# Nanobody variants against TsaE

The target is tRNA threonylcarbamoyladenosine biosynthesis protein TsaE from Desulfurellales.

Target sequence: MIYNIKTLSQTKKIAQEFAQIIKNKNQAIIFLKGDLGSGKTTFVRFVLHYLGIKDFKGSPSFTIAHEYYTKEKKVIHMDLYRIQTKEELLNAGIFEYFDQVAIFFIEWPNLLEIKPDIVIEFNSTIKQRSIGIDWATN

Starting nanobody, numbered sequentially along the chain: QLQLVESGGGLVQAGGSLRLSCTASGSASVMGWFRQGPGKEREFVAVIFRRYGITYYVDSVKGRFTISRDNAKNTLYLQMNSLKSEDTAVYYCAAILPGERGKWYWGKGTRVTVSS

Here is the predicted structure of the unmutated complex.
Amino acid sequence: MIYNIKTLSQTKKIAQEFAQIIKNKNQAIIFLKGDLGSGKTTFVRFVLHYLGIKDFKGSPSFTIAHEYYTKEKKVIHMDLYRIQTKEELLNAGIFEYFDQVAIFFIEWPNLLEIKPDIVIEFNSTIKQRSIGIDWATN
Amino acid sequence: QLQLVESGGGLVQAGGSLRLSCTASGSASVMGWFRQGPGKEREFVAVIFRRYGITYYVDSVKGRFTISRDNAKNTLYLQMNSLKSEDTAVYYCAAILPGERGKWYWGKGTRVTVSS
């Protein structure tokens, strides 16, 4: 499903609908793909807000991951932008996070050789922005 | 703490196969194989995670080695096919316990020798 985005309000509506879907899940791996400034972190902020998380900590580009809790579940927001090699992934302790029952939002997932449950693609051109949501069926 | 016992090493001709096993004394969030060749530093071979079906291989063994685990038995396996002389090394089982991020526990190792 592809959504053309002209306003921030349209992004908020998509994030709200997405949050309603993931409220029914205990765990999911969500890949966020798109260039710098394409709206990945902003989308995560809105989804977390609609899950009841008020203290968004920003992109974890330096800390690798931020952990959040709702009443019912754990949410882990990762940003792997600064990880450049597979050895760096291993040495940074990234894989230990995946032993947890959580909803994972992962920006810049290119080096991860794992199968996501959901892929969200953020496209930003001079003329338009779009969000594509692809549900992996198993 | 965690005890890891490897088995299955031995001498094999190039092109042959071996299957390594490692039994852990408890449940681990991450299990893996590392190896140390003669005169070399220890290197990553493969890891497998308890959740999400995640496996990860060094490029030199992709398509030849298969890592698997039996969580009920706390046992890790490495199926090594199409072995090459450069695979000659001591192979170490390694694991991380839940909640102990970055702390690897190590086995004593099992020797694999691949002859020409």

Every structure and binding effect here comes from computational prediction, not measurement.

## F49V, R51Y and I96H

In the starting nanobody, F49 rests on target F95, R51 lies against target D99 and hydrogen-bonds to its backbone, and I96 grazes target E96.

Predicted affinity rises with these swaps, and the variant becomes the working design. V49 reaches target F95, F98 and D99, Y51 meets target D99 and Q100, and H96 hydrogen-bonds to target E96. Binder V30 and V47 also gain contacts, suggesting a closer fit, though this variant alone cannot assign the credit.

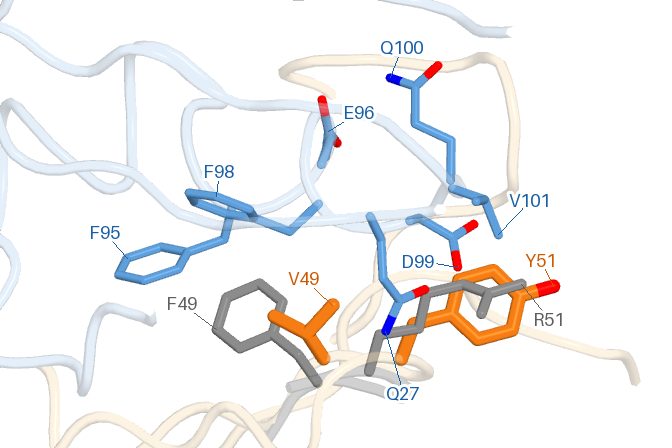
R51Y and F49V near target F95, F98, D99 and Q100, with old side chains gray, new ones orange and target residues blue. Here and below, any dashes link polar atoms that lie close in one sampled model; some don't hold up in repeat predictions, and the text doesn't count them.

## V49L

Binder V49, nestled against target F95, F98 and D99, grows by one carbon. Computed binding goes down, so valine stays. Leucine keeps the phenylalanines but loses target D99, while binder I54 and Y56 come off target F95 and L89, respectively. The longer side chain probably props the surfaces apart.

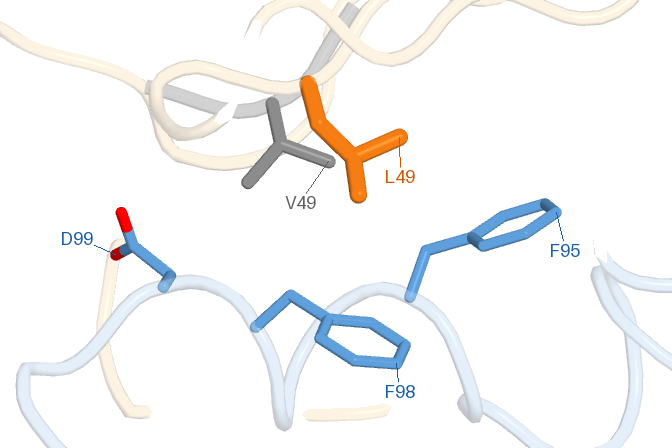
V49L beside target F95, F98 and D99.

## S29Y, V49Y and I54Y

Tyrosines replace binder S29, which touches target D99, and binder V49 and I54, which share target F95 and F98. Predicted affinity falls sharply, and the swaps are dropped. The nanobody can no longer be placed reliably. Crowding around the phenylalanines is plausible, but no single swap can be blamed.

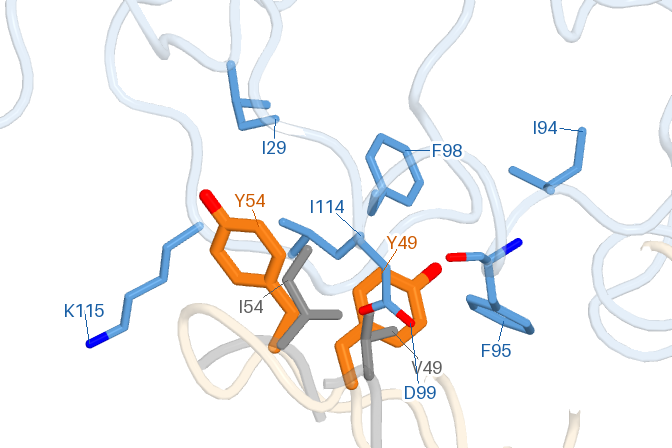
V49Y and I54Y with target F95, F98, D99 and I114.

## Y56R

Binder Y56 lies across target K86, L89 and F95 and hydrogen-bonds to the backbone of target L111. With arginine, predicted binding is greatly reduced, so tyrosine remains. There is no dependable pose to inspect, but a positive charge likely suits neither the hydrophobic patch nor the nearby lysine.

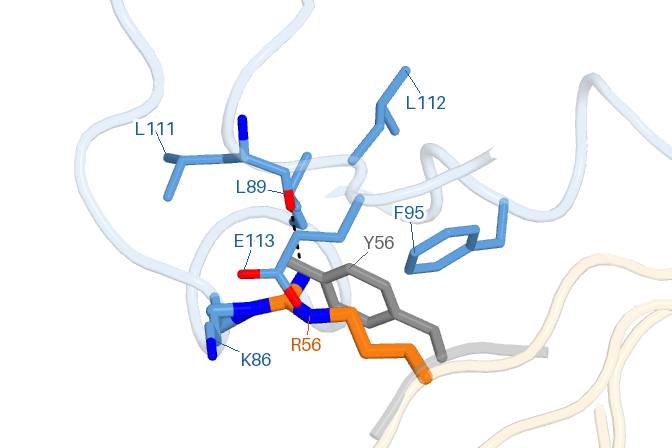
Y56R among target K86, L89, F95 and L111.

## V47W, H96Y and E100H

Binder V47 sits on target L90 and F95. Binder H96 hydrogen-bonds to target E96, which binder E100 only brushes.

Computed binding goes down, and the working design stands. W47 keeps valine's partners, Y96 bonds instead to the backbone of target L90, and H100 finds no lasting contact. Binder W104 gains target L90, but binder V30, Y51 and Y56 each lose some packing, perhaps because the added bulk shifts the interface.

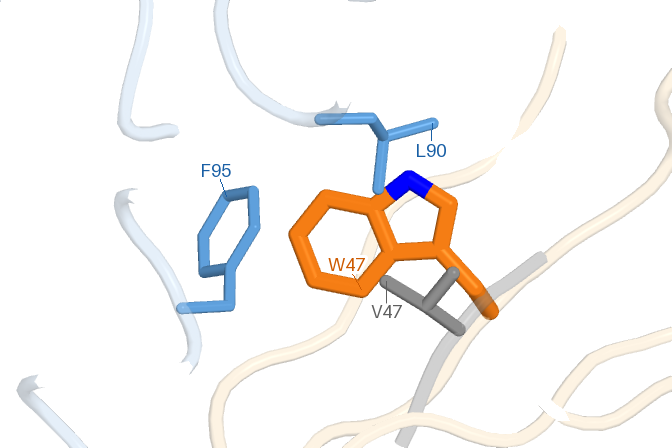
V47W next to target L90 and F95.

## G102N

Binder G102 hydrogen-bonds through its backbone to target E96. Predicted binding is essentially unchanged by asparagine, and glycine is kept. N102 has no consistent target contact, which suggests the lost bond contributes little.

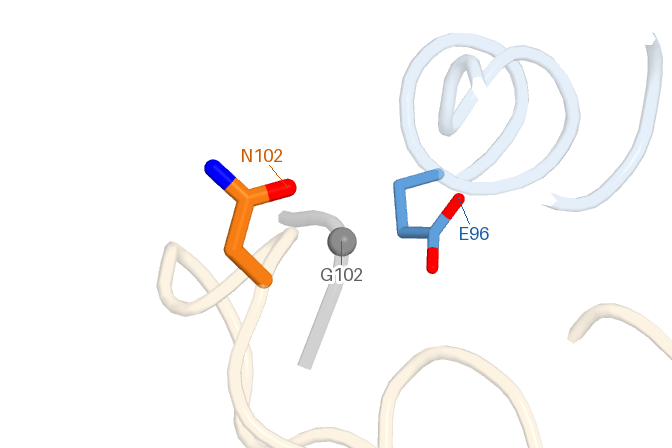
G102N with target E96.

## E100Q

This swap removes the charge from binder E100, which skims target E96. Predicted affinity holds about level, so glutamate stays. The new glutamine makes a backbone hydrogen bond to target E96, but apparently neither that bond nor removing a like charge matters much here.

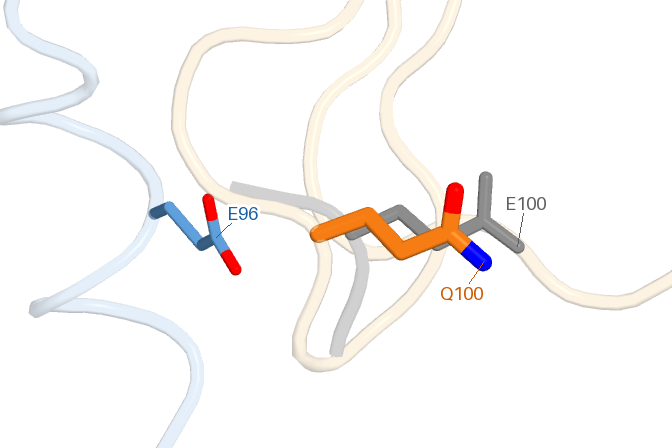
Binder swap E100Q near target E96.

## H96I

Binder H96, which touches and hydrogen-bonds to target E96, returns to the starting isoleucine. Predicted binding is improved, and I96 joins the working design. It still leans on target E96, without the hydrogen bond. The contacts do not explain the gain.

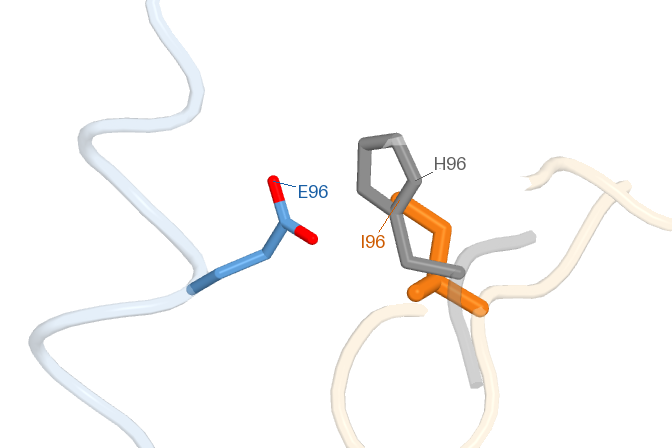
H96I opposite target E96.

## Y51R

Binder Y51 rests against target loop residues D99 and Q100, and this swap restores the starting arginine. Computed binding goes up, so R51 is carried forward. It keeps both contacts and adds a salt bridge to target D99, which also gains a hydrogen bond from binder S29. Charge pairing with the aspartate is the likely benefit.

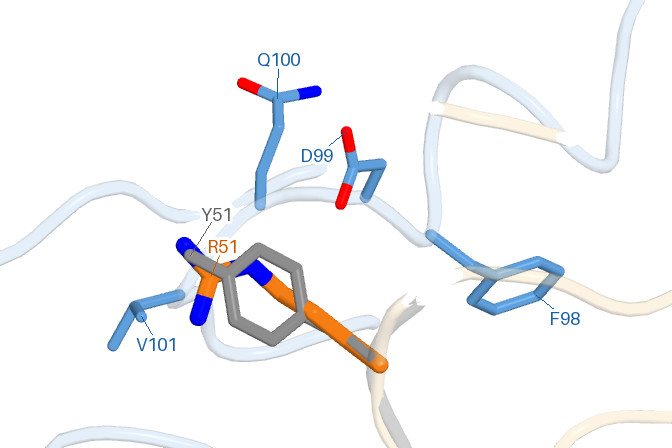
Y51R alongside target D99 and Q100.

## S29Y, R51K and I54F

Binder S29 and R51 both bond to target D99, while binder I54 fits against target F95, F98 and I114.

The variant brings a large fall in predicted affinity and is set aside. Y29 and K51 still touch target D99, but the hydrogen bond and salt bridge are gone, and F54 misses target F95. New contacts with target A92, G93 and E96 do not compensate. A looser hold on the aspartate and poorer hydrophobic fit may both contribute.

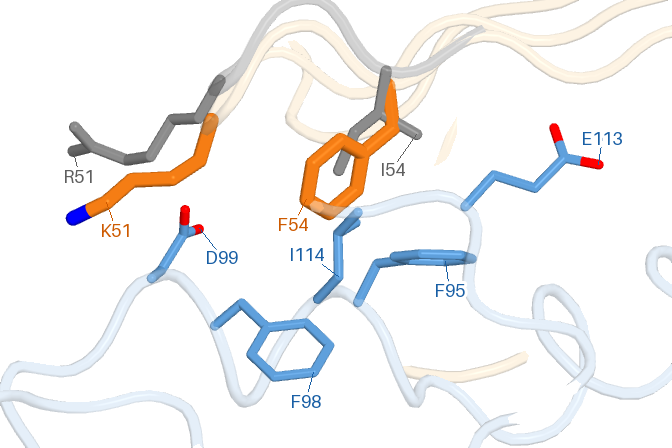
R51K and I54F near target F95, F98, D99 and I114, with the old binder laid onto the new pose.

## Y56I

In the working design, Y56 covers target K86, L89, F95 and L111 and bonds to the L111 backbone. Isoleucine leaves computed binding about the same, and tyrosine is retained. I56 touches only target K86 and F95, and binder F34, V47 and D59 shed some packing. Given the arginine result, hydrophobic bulk seems more important here than the hydrogen bond.

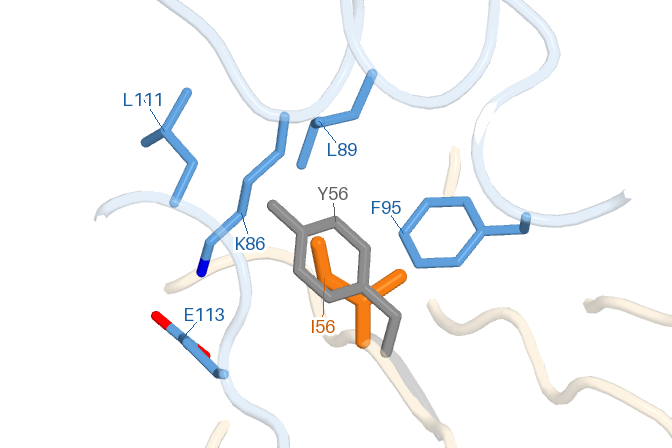
Y56I with target K86, L89, F95 and L111.

## V30S, Y56A and I96L

Binder V30 contacts target F95 and E96, binder Y56 spans the patch around target K86 and F95, and binder I96 meets target E96.

Predicted binding is reduced, and none of the swaps is kept. S30 and A56 scarcely reach the target, while L96 preserves isoleucine's contact. Binder S29, V49 and R50 also lose interactions with target D99. Thinner hydrophobic cover over target F95 is a reasonable explanation.

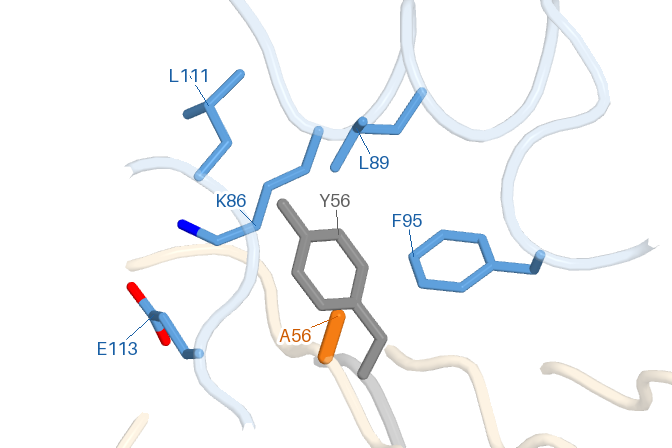
Y56A facing target K86, L89, F95 and L111.

## V30Y, Y52N and T55I

Binder V30 sits on target F95 and E96, and binder T55 grazes target E113 and I114. Binder Y52 lodges among target Q27, I29, F98, Q100 and F104, hydrogen-bonding to the target backbone at Q100 and A102.

Computed binding drops steeply, leaving the working design in place. No trustworthy pose emerges. Losing the well-packed ring at position 52 could explain this, as could crowding at position 30.

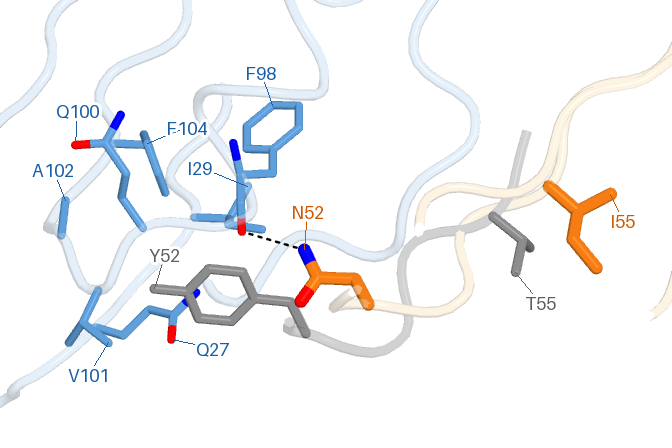
Y52N and T55I with target Q27, I29, F98 and F104.

## R51A, Y52V and Y56E

These swaps replace binder R51, the salt-bridge partner of target D99, and the binder tyrosines lying on target F98 and F95.

Predicted affinity falls far below that of the working design, which stays. A51 touches target D99 and bonds to it through the backbone, but V52 hardly reaches target F98. E56 forms a salt bridge with target K86 while also sitting near negatively charged target E113. The new charge pair probably cannot repay the lost aromatic packing and arginine bridge.

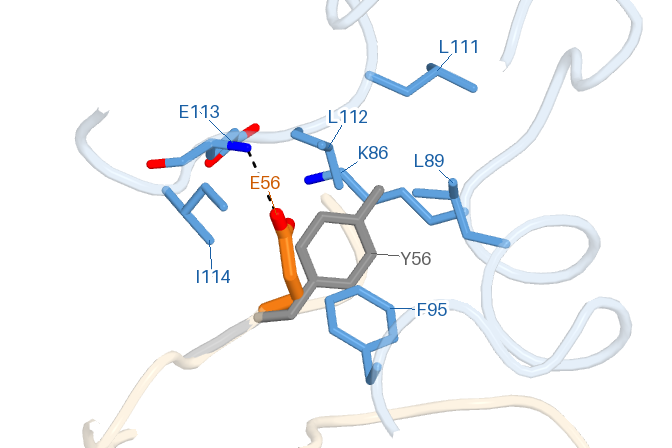
Y56E amid target K86, F95 and E113.

## V49T, R50S and Y52Q

Binder V49 contacts target F95, F98 and D99, binder R50 forms a salt bridge with target D99, and binder Y52 fills the site around target I29, F98 and F104.

Predicted binding is much reduced, and the variant is discarded. T49 keeps only target F95. S50 and Q52 make hydrogen bonds, but the original packing is gone, as are the salt bridges from binder positions 50 and 51. Neutral polar groups appear to be poor substitutes for this mix of charge and hydrophobic surface.

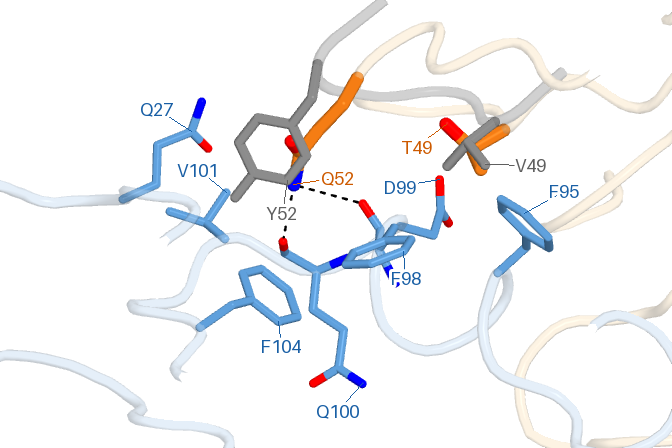
Y52Q and V49T near target F95, F98, D99 and Q100.

## The final design

The best design in the series is: QLQLVESGGGLVQAGGSLRLSCTASGSASVMGWFRQGPGKEREFVAVIVRRYGITYYVDSVKGRFTISRDNAKNTLYLQMNSLKSEDTAVYYCAAILPGERGKWYWGKGTRVTVSS

Its predicted affinity is far above that of the start, with moderate confidence in the modelled interface. Because positions 51 and 96 return to their starting residues, F49V is the only net swap and accounts for the gain.

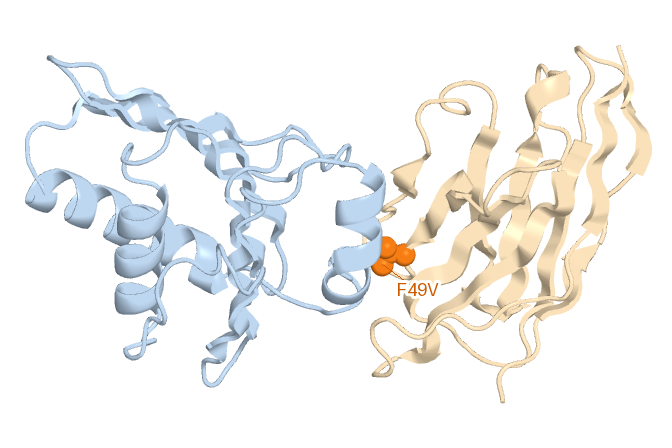
The whole final complex, with the target pale blue, the binder pale orange and the F49V side chain as orange spheres.

## What TsaE wants from a binder

The predictions favor a snug hydrophobic fit over the target's helical F95 and F98, with positive charge beside target D99. Binder position 49 gives the clearest lesson: compact valine outperforms both leucine and phenylalanine. At binder position 51, arginine beats tyrosine, joining binder R50 and S29 around the aspartate. Binder position 56 accepts tyrosine or isoleucine but not arginine, suggesting a need for a sizeable, uncharged side chain.

The predictions also favor keeping the binder's aromatic Y52, aliphatic V30, V47 and I54, small S29 and charged R50, though that evidence comes only from combined swaps. Hydrogen bonds to target E96 bring no evident benefit. The changes to avoid are extra bulk over the target phenylalanines, polar replacements for hydrophobic contacts, and loss of the salt bridges to target D99.